Antibody substitutions at an antitoxin interface

The target was an antitoxin Xre/MbcA/ParS toxin-binding domain-containing protein from Alcanivorax sp. 1008.

Target sequence: MYPETSLNEGLMAGANKPQPTKRIATALAADVLGSPENAKAWLNTPNAALGSKKPADLLSTQAGTNQVCSVLYAIQYGGAV

Starting antibody Fv, with heavy (HC) and light (LC) chains each numbered sequentially: VH: EVQLVESGGGLVQPGGSLRLSCAASGFTFSEVSMHWVRQAPGKGLEWVASIDPSSGSTSYADSVKGRFTISADTSKNTAYLQMNSLRAEDTAVYYCARDLDDDVFFGAFDYWGQGTLVTVSS VL: DIQMTQSPSSLSASVGDRVTITCRASQSVFFALAWYQQKPGKAPKLLIYSALILDSGVPSRFSGSRSGTDFTLTISSLQPEDFATYYCQQQLSDPFTFGQGTKVEIK

Modelled complex:
Amino acid sequence: MYPETSLNEGLMAGANKPQPTKRIATALAADVLGSPENAKAWLNTPNAALGSKKPADLLSTQAGTNQVCSVLYAIQYGGAV
Amino acid sequence: EVQLVESGGGLVQPGGSLRLSCAASGFTFSEVSMHWVRQAPGKGLEWVASIDPSSGSTSYADSVKGRFTISADTSKNTAYLQMNSLRAEDTAVYYCARDLDDDVFFGAFDYWGQGTLVTVSS
Amino acid sequence: DIQMTQSPSSLSASVGDRVTITCRASQSVFFALAWYQQKPGKAPKLLIYSALILDSGVPSRFSGSRSGTDFTLTISSLQPEDFATYYCQQQLSDPFTFGQGTKVEIK
């Protein structure tokens, strides 16, 4: 399913939609990855899709938060593989 | 040791104003969000307002929008709640609380002050 | 706004009983849910955040769970000091709404 569901409206990094907060990004991580513990591990692990930065370190800016959410969406819909 | 101490509560007439203070210590104040939560006598908890001191971003419950203003002074490690146009239904104990200081999870109020009573009565 | 509905509003139980309190969100909040304990005349105390994680120093008899929009707080063996009112709160987005509370009385 595409990342345009109503439940993820704030998590869609589109120019004309409310942008996700850090709080929403961390909540999305827990849901996508199946548990808060999985999210914590993932957020603290350098990620090649994010230029080998920890996702948690990108949450200090809106642009970084948008990038983290985009990767989580890719995992959610592409991770079916 | 994390401490939050509220002050500024008291008796006020409807339409009046009060300013509550929340003096914080034991953590880096500029790095955590602060919240006000109130509890009317014999009632449950109601979130009132939040501020992120780093961005200055604020949010308010609909019941207080336009009447209450949350602010923070990072040089004094203090959050404030300016309450204007007070009504009887604003009568409550007002708590300040800080966000959980976890590496990646922000979104629970892990330390609370003792509360300060605001009574709005004719 | 996200409504949080707690049940029951009150309960009585004996020391040693297993107690379960339920909180339902009106829409998905993912795992963004906290549980608080409040004793009379005191500020609330955080028990559980992110639906599942015990705050530091909270006894292991407390646990949380999630099934969709339904959340539970369980006390595996009720102690005399657990006599209190318990609140859930969603943490996903403002307004950060609380449940109505559940008063636990020891018989």

Nothing was measured in a laboratory; all structures and outcomes were computed predictions.

The first variant combined LC S28T and L92F. S28 had no stable contact, while L92 rested on target I24. With both substitutions in place, the antibody was predicted to bind more loosely, so the starting design remained the current lead. T28 reached target P3, and F92 spread over target L7, I24 and A27. These added contacts did not explain the loss.

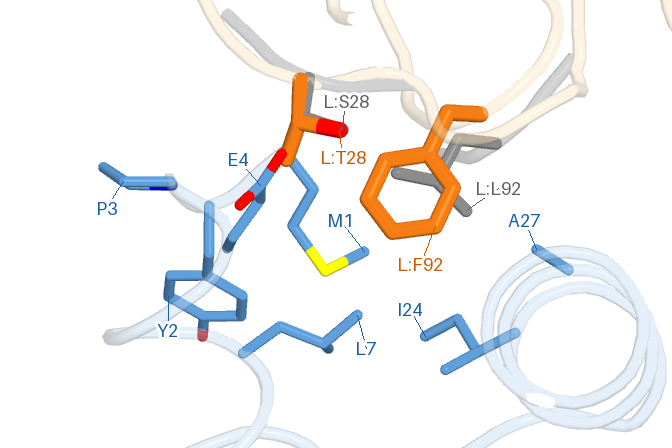
LC L92F and S28T near target P3, L7, I24 and A27, with old side chains gray, new ones orange and target residues blue. Throughout, dashed lines are the polar contacts of just the one model drawn; the text goes by what most predictions agree on, which may be fewer bonds.

Next came HC F106P with LC Q91Y. F106 lay against target K22, and Q91 hydrogen-bonded to target R23, partly through backbone. The predicted outcome was a loss of affinity, and the pair was dropped. P106 still met K22, while Y91 kept only the backbone bond. Either the missing hydrogen bond or proline's constraint on the loop could have been responsible.

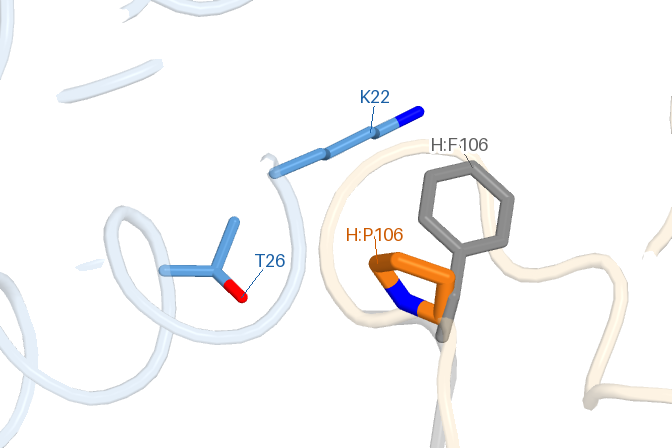
HC F106P with target K22 and T26.

LC Q91Y was then tried singly, again replacing the glutamine bonded to target R23. Taken on its own, it appeared to favor binding in the prediction, and it became the current lead. The backbone bond persisted, and HC F106 now also touched R23. Aromatic rings may have suited the arginine's long, flat-ended side chain. The result pointed to F106P as the previous variant's liability.

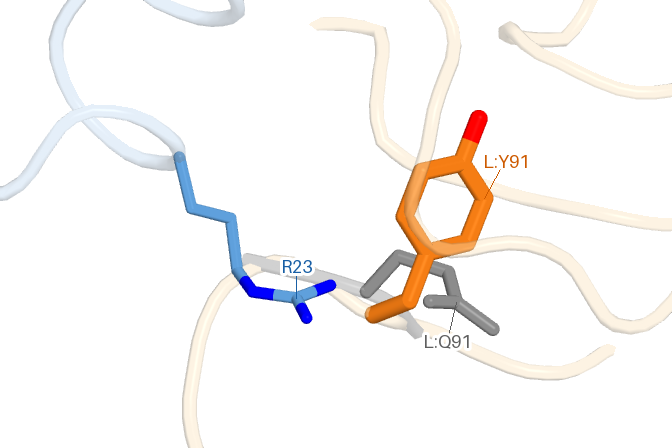
LC Q91Y with target R23.

LC I53T replaced an isoleucine resting on target P36. Of the two designs, the current lead was predicted to be much the better binder, and it stayed. T53 held no lasting contact, probably because the smaller, more polar threonine covered the proline ring poorly.

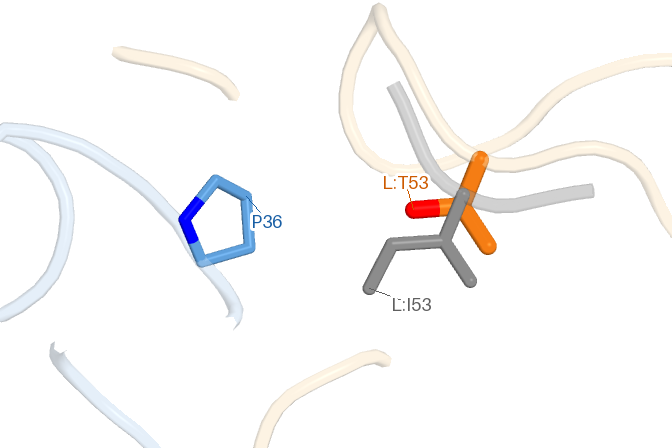
LC I53T with target P36.

HC V104L was paired with LC S28N. V104 sat against target K40 and L43, while S28 had no regular partner. The computed verdict was a large loss in affinity, and neither was kept. L104 retained both contacts, reached target A56 and formed a backbone hydrogen bond to target T26; N28 grazed target D31. The contacts offered no clear cause.

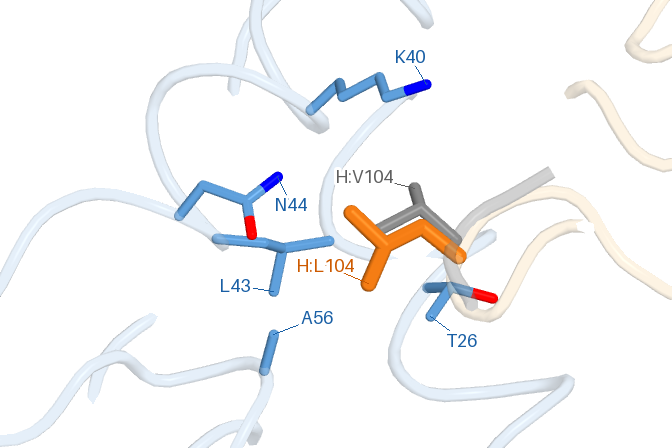
HC V104L with target T26, K40, L43 and A56.

LC F31D replaced a ring spanning target A30, D31, G34, S35 and P36. Its predicted effect on binding was strongly unfavorable, and it was discarded. The aspartate touched only A30. It probably left this shallow patch uncovered while bringing negative charge near the target's own D31.

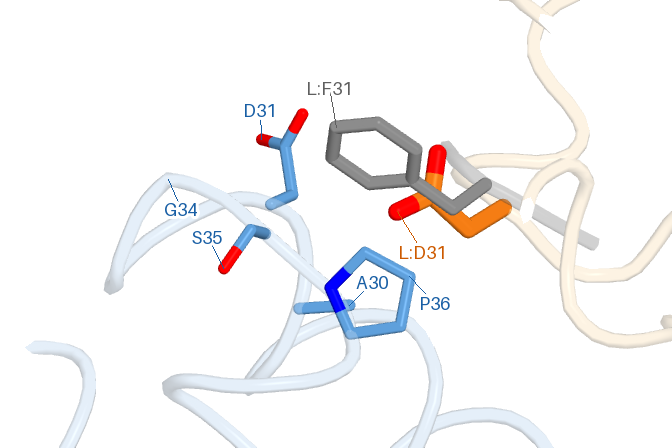
LC F31D with target A30, D31, G34, S35 and P36.

LC L52I and L92I changed leucines touching target P36 and I24, respectively. Once both were introduced, the antibody was predicted to bind more tightly, and this variant became the current lead. Each isoleucine kept the same partner, although LC F31 lost touch with target D31 and G34. Branching nearer the backbone may have improved the fit, but neither substitution could be credited separately.

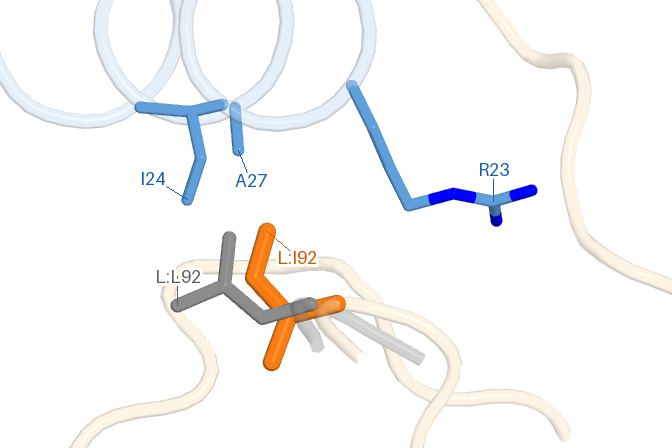
LC L92I with target R23, I24 and A27.

HC G107A came with LC F30P. G107 only brushed target R23, whereas F30 covered target A27, L28 and D31. The prediction was a steep loss of affinity, leaving the current lead unchanged. A107 made no consistent contact, P30 lost L28, and the salt bridge from HC D102 to target K40 disappeared. Proline may have offered too little surface, or either substitution may have distorted its loop.

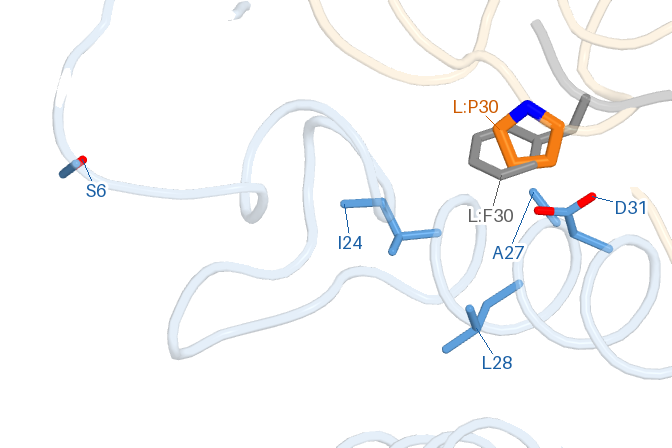
LC F30P with target A27, L28 and D31.

LC F30Y and A32N followed. F30 lay on target A27, L28 and D31, and A32 had no persistent contact. Taken together, they appeared to favor binding in the model, and both entered the current lead. Y30 preserved all three contacts, N32 lightly touched target R23 and A27, and HC D103 gained a hydrogen bond to target N44. Keeping a ring while adding modest polar groups may have suited this partly charged helix.

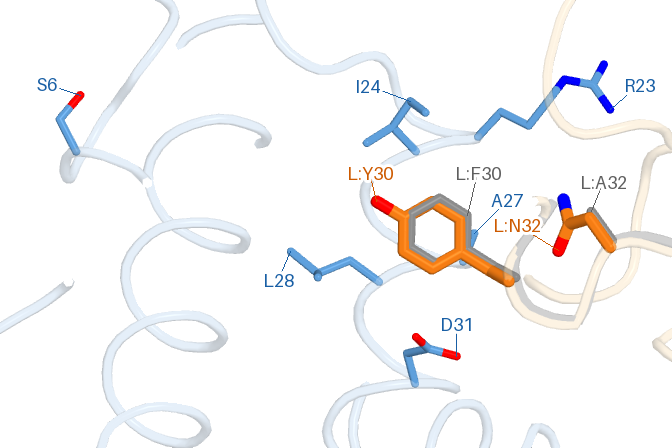
LC F30Y and A32N with target R23, A27, L28 and D31.

The next variant carried LC F31H and Y91E. F31 now covered target A30, G34, S35 and P36, and Y91 had its backbone bond to target R23. Between this variant and the current lead, the lead was the far stronger predicted binder and was retained. H31 hydrogen-bonded to target D31 but lost G34 and S35, while E91 added a salt bridge to R23. HC D103 lost its salt bridge to target K40 and its bond to N44. The new polar pairings apparently could not repay these losses.

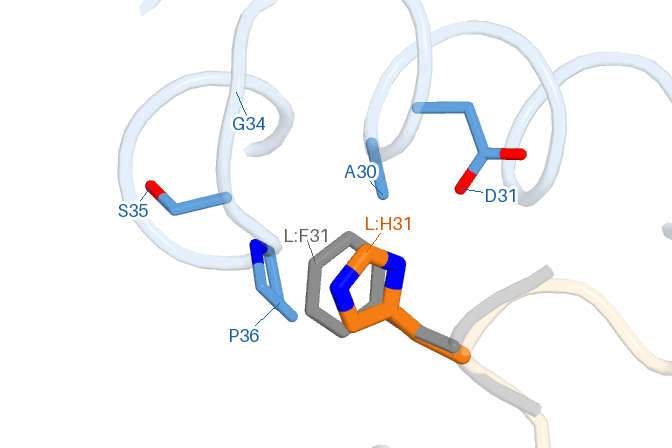
LC F31H with target A30, D31, G34, S35 and P36.

LC N32Y enlarged the residue that skimmed target R23 and A27. The computed reading was a sharp drop in affinity, so N32 stayed. Y32 pressed against both residues and hydrogen-bonded to target T26, and HC D99 gained a salt bridge to R23. However, HC D102 and D103 both lost target K40, and D103 lost N44. The bulky ring may have shifted the target away from these aspartates.

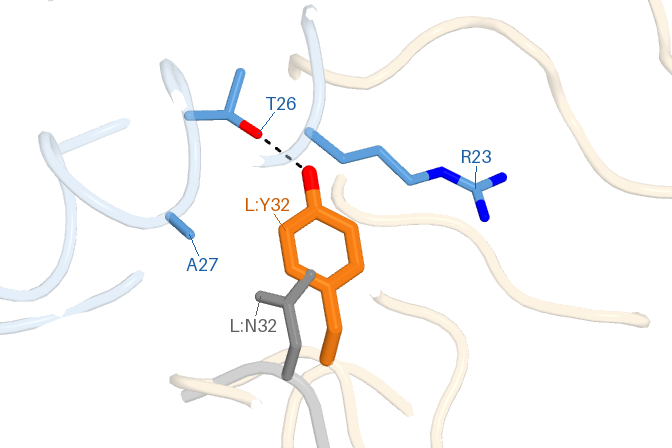
LC N32Y with target R23, T26 and A27.

LC Y91W and I92F altered the residues meeting target R23 and I24, respectively. Their predicted effect on binding was highly unfavorable, and both were set aside. W91 kept the backbone bond and F92 added target A27, but HC F106 lost R23, and HC D103 lost target K40 and N44. Two larger neighboring side chains may have crowded the helix.

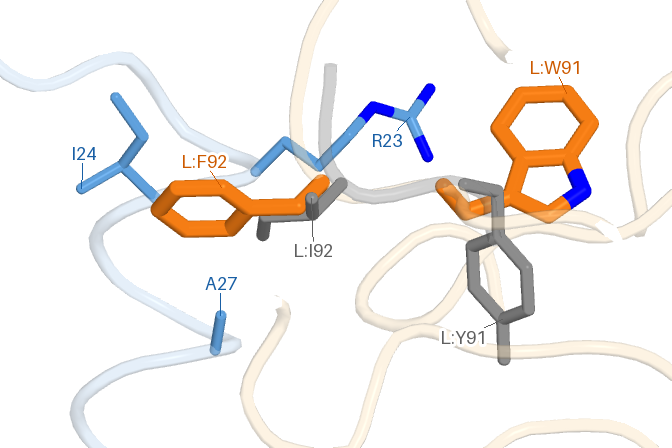
LC I92F and Y91W with target R23, I24 and A27.

HC F106P was then combined with LC I92L. F106 lay against target K22 and R23, and I92 against target I24. With this pair installed, the antibody was expected to bind much more loosely, and the current lead stood. L92 kept I24, but P106 held only K22. Despite some new contacts elsewhere, HC D103 lost target K40 and N44, and LC Y30 lost target L28. Proline again seemed a poor replacement for the ring, although I92L may have contributed.

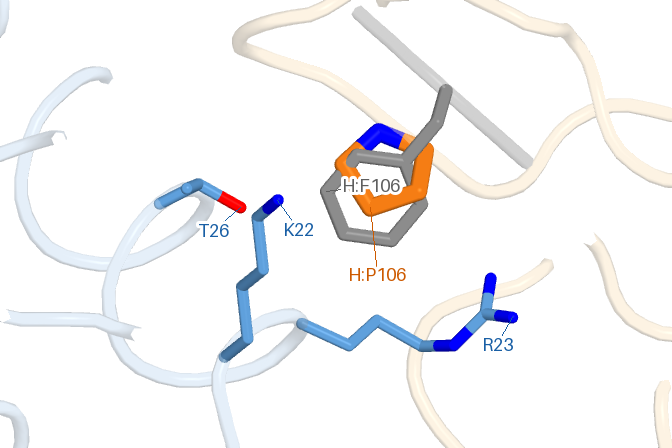
HC F106P with target K22, R23 and T26.

HC F105N and F106M replaced adjacent rings, the first on target P36 and K40, the second on target K22 and R23. The predicted result was a large loss of affinity, and neither was carried forward. M106 touched K22 and target T26 and formed a backbone bond to R23, but N105 had no stable partner, and HC D103 lost K40 and N44. Uncovering P36 and the lysine's hydrocarbon stem was a plausible cause.

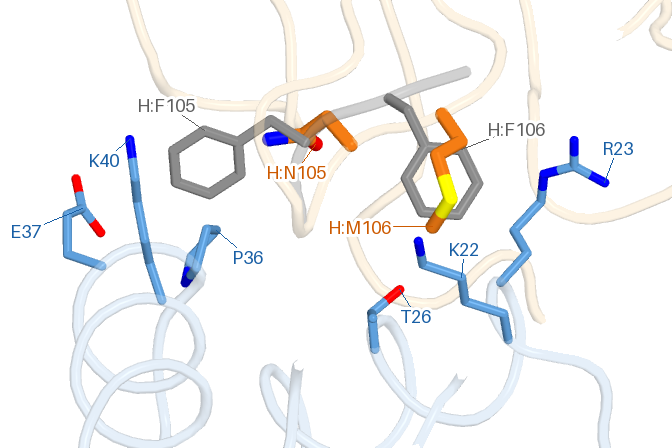
HC F105N and F106M with target K22, R23, T26, P36 and K40.

HC F105Q replaced only the ring on target P36 and K40. By itself, it appeared to disfavor binding in the prediction, and F105 stayed. Like asparagine, glutamine found no lasting contact, and HC D103 again lost K40 and N44. This suggested that the ring both covered nonpolar surface and helped position its loop.

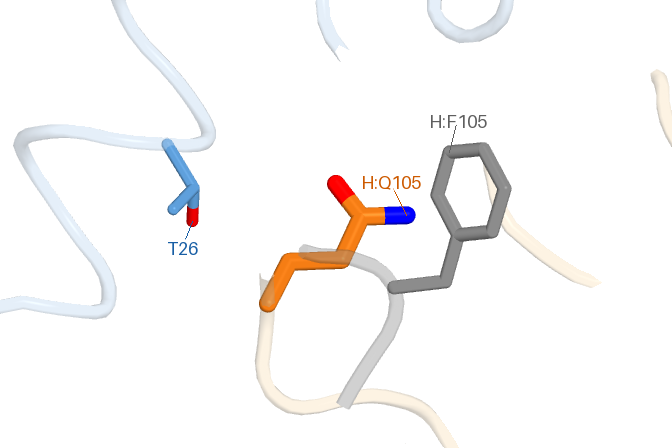
HC F105Q with target T26, the old binder laid onto the new pose.

The best design overall carried LC F30Y, A32N, L52I, Q91Y and L92I, with the HC unchanged. It was predicted to bind far better than the starting design, with a confidently modelled interface.

Final sequence: VH: EVQLVESGGGLVQPGGSLRLSCAASGFTFSEVSMHWVRQAPGKGLEWVASIDPSSGSTSYADSVKGRFTISADTSKNTAYLQMNSLRAEDTAVYYCARDLDDDVFFGAFDYWGQGTLVTVSS VL: DIQMTQSPSSLSASVGDRVTITCRASQSVYFNLAWYQQKPGKAPKLLIYSAIILDSGVPSRFSGSRSGTDFTLTISSLQPEDFATYYCQQYISDPFTFGQGTKVEIK

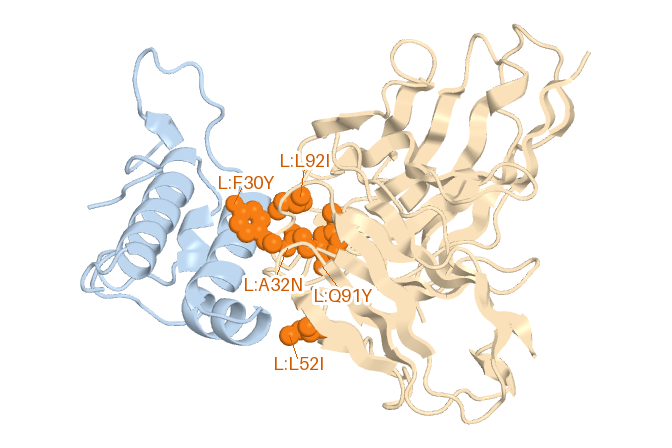
The final complex, with target pale blue, binder pale orange and side chains differing from the start as orange spheres.

The predictions favored nonpolar cover from target A30 to E37, supplied by LC F31, I52 and I53 and HC F105. Along the helix from target K22 to D31, they favored aromatic rings at HC 106 and LC 30, 91 and 96, a branched aliphatic residue at LC 92 and a small residue at LC 32. The best design also kept HC V104 against target K40 and L43, acidic HC D102 and D103 at K40, D103 bonded to target N44, and LC R66 paired with target D31.

The predictions argued against polar replacements at LC 31, LC 53 and HC 105, and against a bulky ring at LC 32. Proline at HC 106 or LC 30 and phenylalanine at LC 92 also fared poorly, though only in combinations. Extra local contacts were a poor guide to predicted affinity, especially when the bonds to target K40 and N44 were lost.